# A nanobody against a bacterial CRM domain-containing protein

Target sequence: MSTDPKHSAGLKGFQRTWLRGRAHPLKQVVQVGQGGVTDQVIEAVNAALLAHELIKVRLMRPDDKRGTANAVALRAGAELCGLVGHTAILYRAHPEKPKIVLPQKKEDATPD

Starting nanobody (VHH): EVQLVESGGGLVQAGGSLRLSCVASGINANLKYMAWYRQPPGNERDWVATIGGRRITYADSVKGRFTVSRDNAKNTLYLQMNSLEPEDTATYYCWDLYRLIWGQGTLVTVSS

Computed backbone of the complex, before any changes:
């Protein structure tokens, strides 16, 4: 009996790349400051994800920017699509009224 | 209107186990994005775990010992807590990330 968990979860690579491209013109809507990943930050991230599904989060002078970006994503139940400089790109579909339609095949994603 | 009610807390010796329940009431209860938090006596609230759709994530301090599960037919979120330590003593809360509501909490006391 074999199991292959890589067929069951998460965003596919081309979807992650597509989301990063879609995020390019967006402005940061949440900042993570000196206090780190606080409850208030996660509440703000959650509200932004409910409103927009795809957001940018600014990491202000992080000691560990990759660790901080991962912590935000994990706590918010979001996918980390990329980390560009000090900006984390997060995606989480709205639970009832999703707005962003992910490409289902690589051909449906616009290359750039 | 939707309400969250936690139950299953109590006094347990270190090394023991408890299962907490968070029951959602309401016509359109949706447990897709839920979290567990805890507040130790006299301390700030700590994140424990998040369900984001099909993805479940845990704080490092509980990983491997705590398991979140969901029964949508019963509108219930569970937190199975194994290998409990005195540091796990806290009031445990469930949080609905979509409806932005908190339960009233259930107290867990772990004696040494």
């Amino acid at each position: 009996m074999s199991t292959d968990p890589k067929h069951s979860a998460g965003l596919k690579g081309f979807q992650r790349t597509w989301l990063r491209g879609r995020a390019h013109p967006l402005k940061q809507v949440v900042q993570v400051g000196q206090g780190g990943v606080t409850d208030q930050v996660i509440e703000a991230v959650n509200a932004a994800l409910l409103a927009h599904e795809l957001i940018k989060v600014r990491l202000m002078r992080p000691d560990d920017k990759r660790g901080t970006a991962n912590a935000v994503a994990l706590r918010a139940g979001a996918e980390l699509c990329g980390l560009v400089g000090h900006t984390a790109i997060l995606y989480r579909a709205h639970p009832e009224k999703p707005k962003i339609v992910l490409p289902q095949k690589k051909e449906d994603a616009t290359p750039d | 209107e939707v309400q969250l009610v936690e139950s299953g807390g109590g006094l347990v010796q270190a090394g023991g186990s408890l299962r907490l329940s968070c029951v959602a009431s309401g016509i359109n209860a949706n447990l897709k994005y839920m979290a567990w938090y805890r507040q130790p006596p006299g301390n700030e609230r700590d994140w424990v775990a998040t369900i984001g759709g099909r993805r479940i994530t845990y704080a490092d301090s509980v990983k491997g010992r705590f398991t979140v599960s969901r029964d949508n037919a019963k509108n219930t979120l569970y937190l199975q807590m194994n290998s409990l330590e005195p540091e796990d003593t806290a009031t445990y809360y469930c949080w609905d990330l979509y409806r932005l509501i908190w339960g009233q909490g259930t107290l867990v006391t772990v004696s040494s």

The site spans helical target residues around Glu43 and Asn46, the stretch from Leu74 to Glu79, and a loop from Arg92 to Glu96. At the start, the nanobody's CDR1 faces that loop, CDR2 follows the Leu74 stretch, and CDR3 reaches both Asn46 and the loop.

All structures and binding changes here are computed by a prediction model, not measured. Numbering is sequential along each chain, with no antibody scheme. Edits are always to the nanobody, and each variant is built on and compared with the template, the best design so far.

## CDR2 and CDR3 on either side of target Gly77

T50N+R55Y+L100F underperforms the starting design in silico by a wide margin. In the template, Thr50 hydrogen-bonds to the backbone of target Arg75, Arg55 bonds to the backbone of target Ala78 and pairs with Glu79, and Leu100 only grazes target Asn46. The variant cannot be placed reliably on the target. Tyrosine cannot replace the salt bridge, which may matter, but the three edits are not separable.

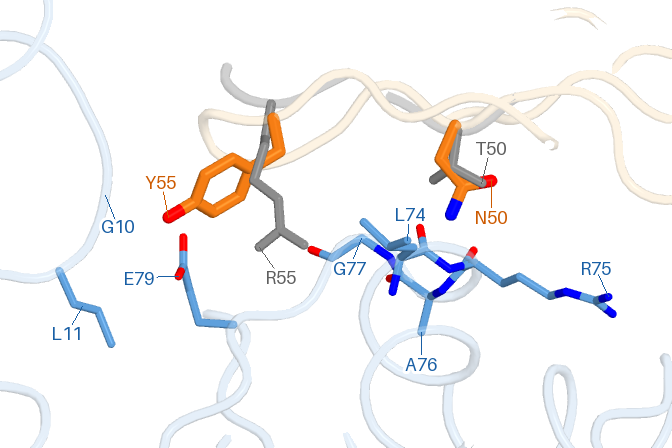
R55Y and T50N laid onto the earlier pose near target Arg75, Gly77 and Glu79, with old side chains gray, new ones orange and target residues blue. Dashes in these pictures mark polar contacts in a single prediction; the discussion ignores those that don't recur across predictions.

L97T, in CDR3, also underperforms heavily in silico. Leu97 rests against target Asn46 and hydrogen-bonds to it through its own backbone, whereas the threonine variant has no dependable pose. A shorter, polar side chain probably covers this patch less well.

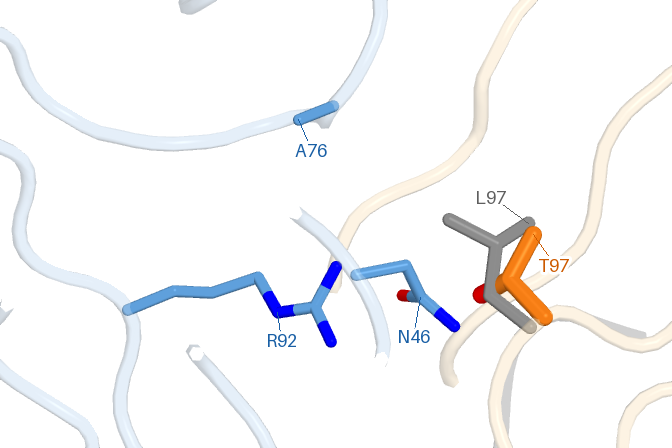
L97T beside target Asn46, Ala76 and Arg92.

G52S outperforms the template in silico. Gly52 in CDR2 hardly reaches target Gly77, while serine lies against it and hydrogen-bonds to its backbone. A target glycine leaves its main chain accessible, which likely suits a small hydroxyl group. Elsewhere, the nanobody's Lys32 gains a bond to the backbone of target Pro95, and its Thr50 stops packing against target Arg75. This variant becomes the template.

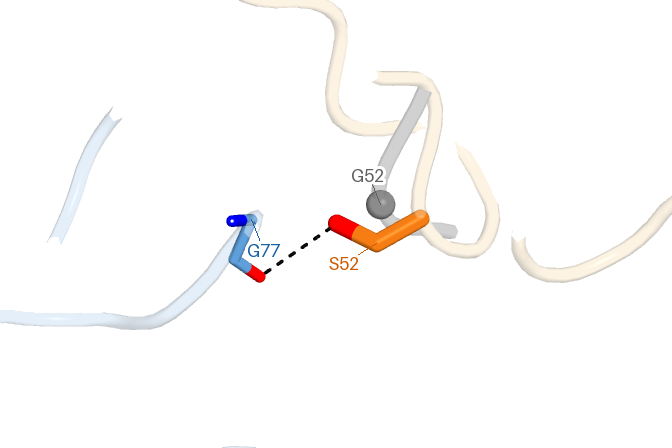
G52S next to target Gly77.

## CDR2 along the target's Leu74 to Glu79 stretch

With Y33N+T50S+R55M, the design underperforms sharply in silico. Tyr33 in CDR1 lies against target Arg92 and Pro95 and bonds to the backbone of Ala93, but asparagine only brushes the first two. Met55 contacts target Gly77 and Ala78 and gives up the salt bridge to Glu79. Ser50 keeps the bond to target Arg75, so the lost ring and lost charge are the likelier causes.

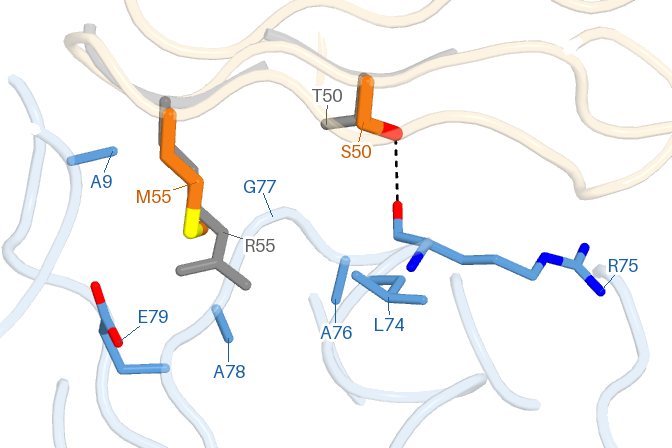
R55M and T50S along target Leu74 to Glu79.

The single edit S52H underperforms in silico by a large margin. Serine's close fit and hydrogen bond at target Gly77 give way to a complex too uncertain to read. Since both glycine and serine are accommodated, the histidine ring is probably too bulky for this spot.

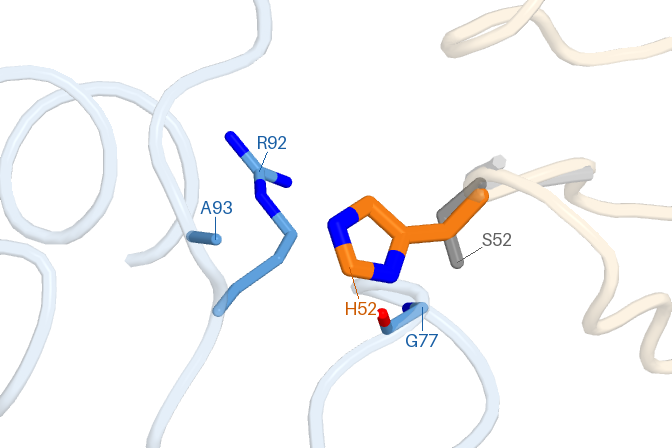
S52H among target Gly77, Arg92 and Ala93.

T57D performs about level with the template in silico and is not kept. Aspartate still touches target Leu74 but loses threonine's hydrogen bond to its backbone. Meanwhile, the nanobody's Asn30 and Lys32 lose bonds to the target loop, and its Tyr98 and Arg99 gain polar contacts with target Glu96. Either the bond to Leu74 contributes little or these shifts offset its loss.

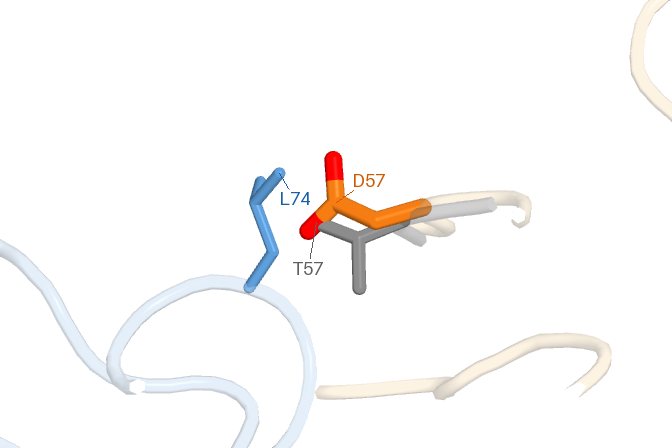
T57D against target Leu74.

K32Y+S52I+R54G markedly underperforms in silico. Tyr32 makes no lasting contact, where lysine both touched and hydrogen-bonded to target Pro95. Ile52 leans on target Gly77 and Arg92 but has no hydroxyl to bond with the backbone. Gly54 gives up only a faint contact with target His7 and Ala9. The changes at 32 and 52 therefore look more costly, though neither is isolated.

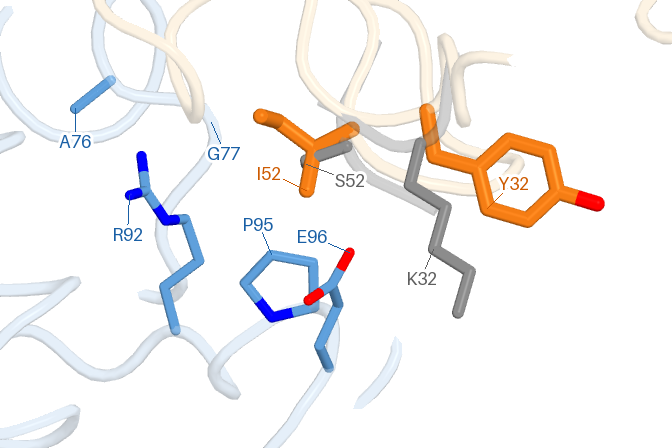
S52I and K32Y near target Gly77, Arg92 and Pro95.

## The CDR loops at target Asn46 and the His94 loop

For S52I+Y98E+L100M, the result is severe underperformance in silico. No trustworthy pose emerges, so only the template's contacts can guide an explanation. Ile52 again removes the hydroxyl that bonds to target Gly77, while Leu100 had little contact to lose. In CDR3, Tyr98 lies across target His94, Pro95 and Glu96. Glutamate there would remove the ring and bring a negative charge near another, a plausible further penalty.

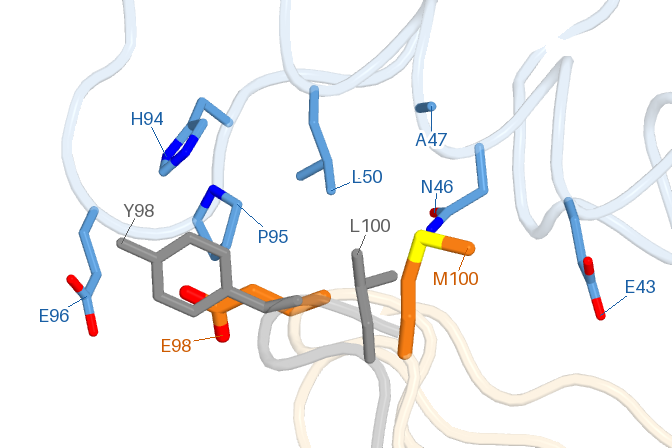
Y98E and L100M near target Asn46, Leu50 and His94 to Glu96.

Y33D+R55Q+T57I underperforms badly in silico too. It replaces Tyr33's ring on the target loop, Arg55's charge at target Glu79 and Thr57's hydroxyl at target Leu74, and the complex can no longer be modelled with confidence. Because T57D loses that last hydrogen bond without evident cost, suspicion falls more on positions 33 and 55, although isoleucine could bring problems of its own.

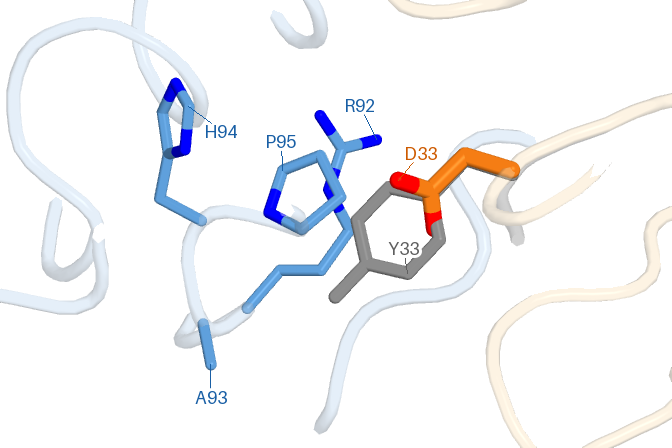
Y33D laid onto the earlier pose beside target Arg92 to Pro95.

L97P strongly underperforms the template in silico. Leucine meets target Asn46 with both side chain and backbone, and the proline variant finds no convincing placement. Proline has less reach, lacks a backbone NH and restricts the shape of CDR3, any of which could disturb this contact.

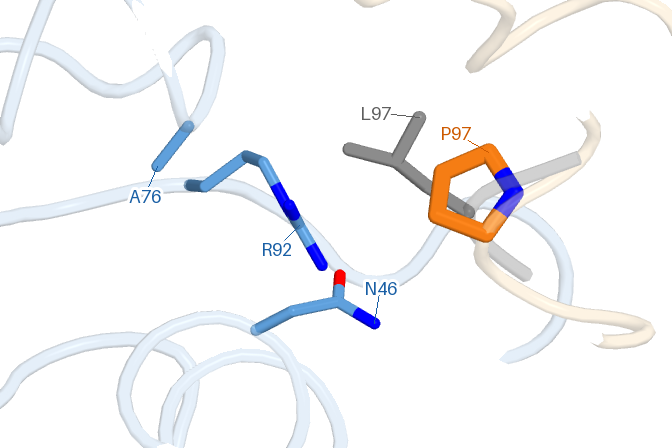
L97P facing target Asn46, Ala76 and Arg92.

At the same position, L97Q underperforms greatly in silico. Glutamine keeps both the backbone hydrogen bond and the packing against target Asn46, so the contacts do not explain the drop. One inference, consistent with threonine and proline, is that this position needs a side chain that is both long enough and nonpolar.

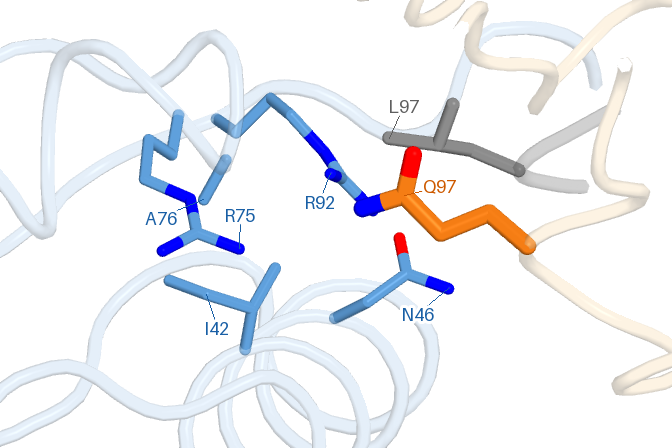
L97Q near target Ile42, Asn46 and Ala76.

T50I+R55S+Y98N underperforms by a long way in silico. The edits remove the hydroxyl that bonds to target Arg75, the positive charge that pairs with target Glu79, and the ring that covers target His94 to Glu96. With CDR2 and CDR3 altered together and no reliable pose, the loss cannot be assigned to one edit.

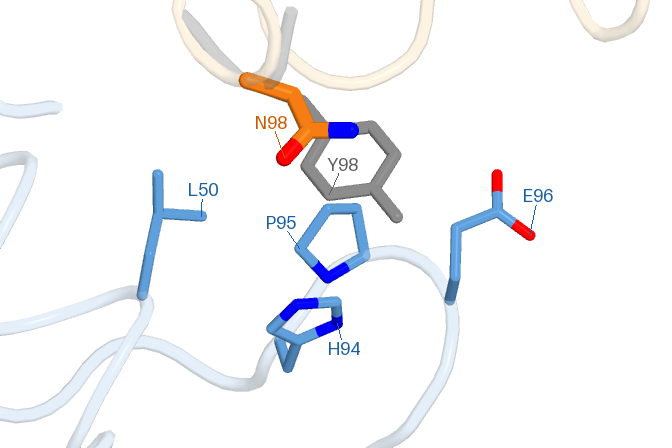
Y98N laid onto the earlier pose near target Leu50 and His94 to Glu96.

Y98F roughly matches the template in silico, and tyrosine stays. Phenylalanine covers the same target residues, His94, Pro95 and Glu96, and the nanobody's Arg99 picks up a salt bridge to Glu96. The hydroxyl thus appears dispensable here. The ring may be what counts, which fits the poor showing of the variants carrying glutamate or asparagine, though those have other edits.

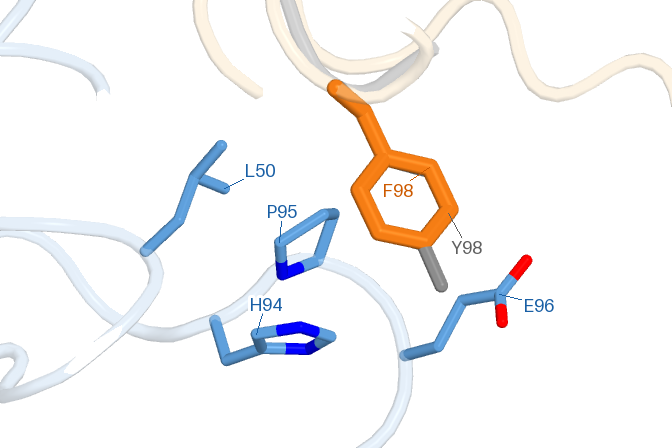
Y98F against target His94, Pro95 and Glu96.

In silico, R55Y+W95R+L97Q underperforms the template dramatically. Tyr55 touches target Ala9 instead of pairing with Glu79. In CDR3, Arg95 forms a salt bridge with target Glu43 in place of tryptophan's broad contact with Glu43 and Asn46, and Gln97 retains only the backbone bond to Asn46. L97Q is very damaging alone, so this says little about Arg95, except that the new salt bridge does not rescue the variant.

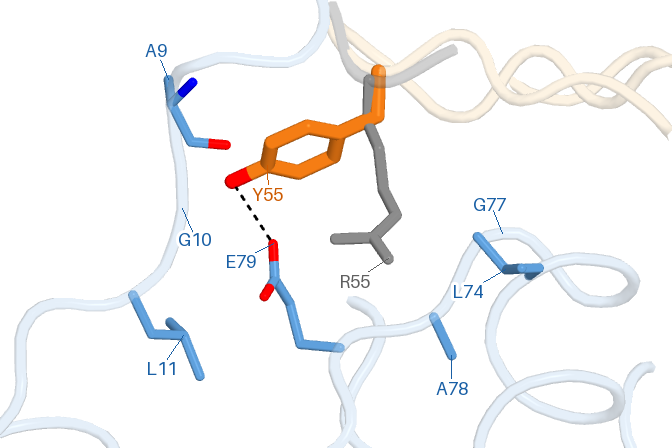
R55Y near target Ala9, Ala78 and Glu79.

## CDR1 at target Pro95 and CDR3 at target Asn46

Y33K+R54I+T57I underperforms steeply in silico. Its placement is too uncertain to give new contacts. In the template, Arg54 is marginal and Thr57 bonds to target Leu74, while Tyr33 makes extensive contact with the target loop. Lysine would trade that ring for a positive charge near target Arg92, a possible but unisolated cause.

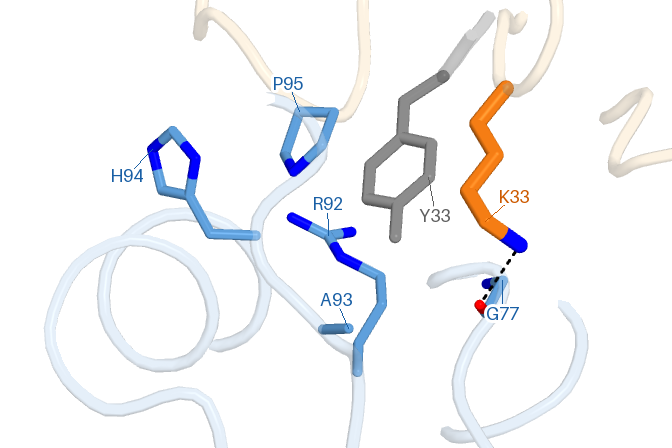
Y33K near target Gly77 and Arg92 to Pro95.

N30S+Y33F+R54S underperforms in silico, again by a large margin. Ser30 loses asparagine's hydrogen bond to target Glu96, and Ser54 stays peripheral, just brushing target Ser8. Phe33 still lies against target Arg92 and Pro95 and adds Leu50, but it cannot bond to the backbone of Ala93. The tyrosine hydroxyl may therefore matter more at 33 than at 98, although the accompanying edits leave this open.

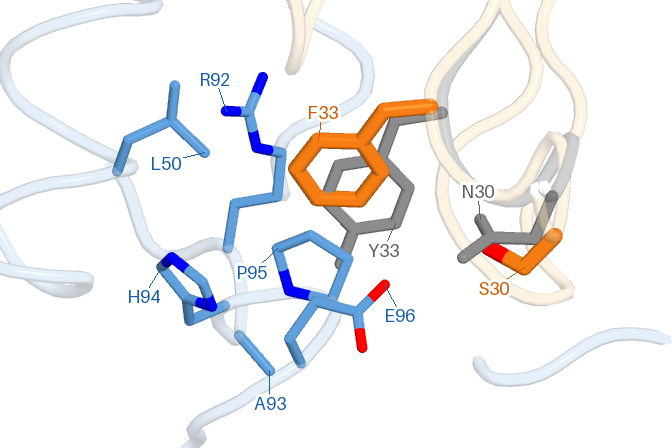
Y33F and N30S near target Leu50 and Arg92 to Glu96.

N30D+K32V+L97M outperforms the template in silico, and all three edits are carried forward. Asp30 no longer bonds to target Glu96, and Val32 keeps the contact with target Pro95 without lysine's hydrogen bond, so those two bonds seem expendable. Met97 preserves both interactions with target Asn46 and also reaches Ala76, while the nanobody's Tyr98 gains a bond to target Glu96. Methionine's long, flexible, nonpolar side chain plausibly fills the space better, but the gain belongs to the three edits together.

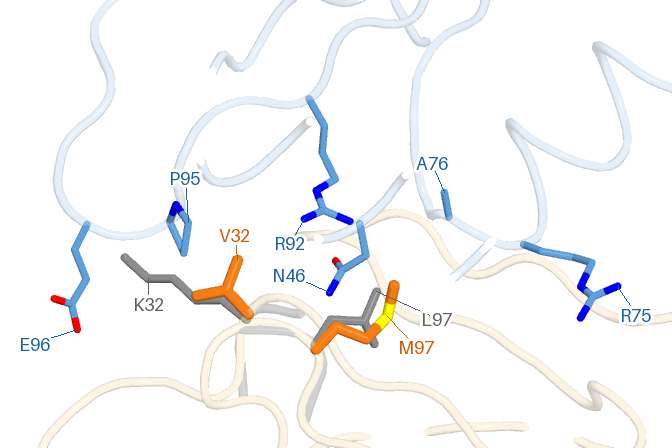
L97M and K32V near target Asn46, Ala76 and Pro95.

On this template, M97T underperforms heavily in silico. Threonine keeps the backbone hydrogen bond to target Asn46 but packs against neither Asn46 nor Ala76. The nanobody's Trp95 also loses contact with Asn46, and its Tyr33 stops packing against target Ala93. New contacts elsewhere do not compensate. As with L97T and L97Q, the side chain appears to matter beyond the backbone bond, and methionine stays.

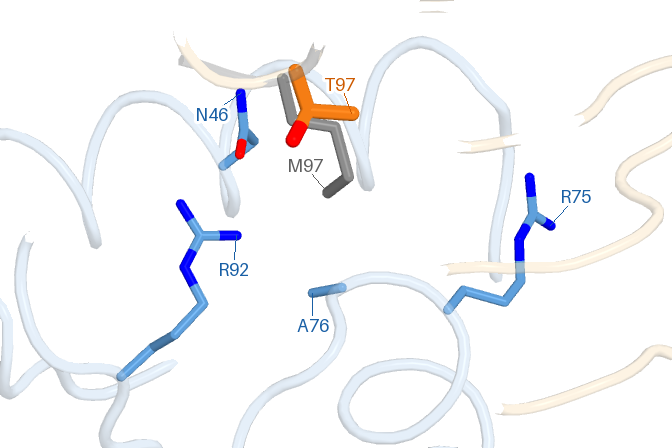
M97T beside target Asn46, Arg75, Ala76 and Arg92.

## The whole interface

The best design is N30D+K32V+G52S+L97M, which outperforms the starting nanobody in silico and has a confidently predicted interface.

Final sequence: EVQLVESGGGLVQAGGSLRLSCVASGINADLVYMAWYRQPPGNERDWVATISGRRITYADSVKGRFTVSRDNAKNTLYLQMNSLEPEDTATYYCWDMYRLIWGQGTLVTVSS

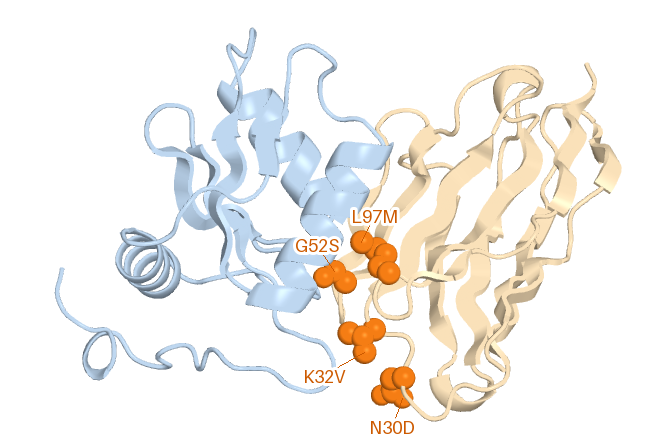
The final complex, with the target pale blue, the nanobody pale orange and the side chains that differ from the start as orange spheres.

The predictions favor a sizeable nonpolar side chain at nanobody position 97, against target Asn46: leucine, or methionine, which also reaches Ala76. At 52 they favor a small hydrogen-bonding residue, serine, for the backbone of target Gly77. At 98, against target His94 to Glu96, tyrosine and phenylalanine serve about equally. These preferences rest largely on single edits.

With less certainty, since the evidence comes from combined edits, they favor keeping Tyr33 on the target's Arg92 to Pro95 loop and the positive charge of Arg55 opposite target Glu79. The modelled interface also uses Val32 on target Pro95, Trp47 on target Leu74 and Arg75, Thr50's hydroxyl at the Arg75 backbone, and Trp95 on target Glu43 and Asn46. Position 57 tolerates aspartate as well as threonine, and position 30 need not touch the target.

The predictions disfavor threonine, glutamine or proline at 97 and bulk at 52, and they suggest caution about removing the rings at 33 and 98 or the charge at 55.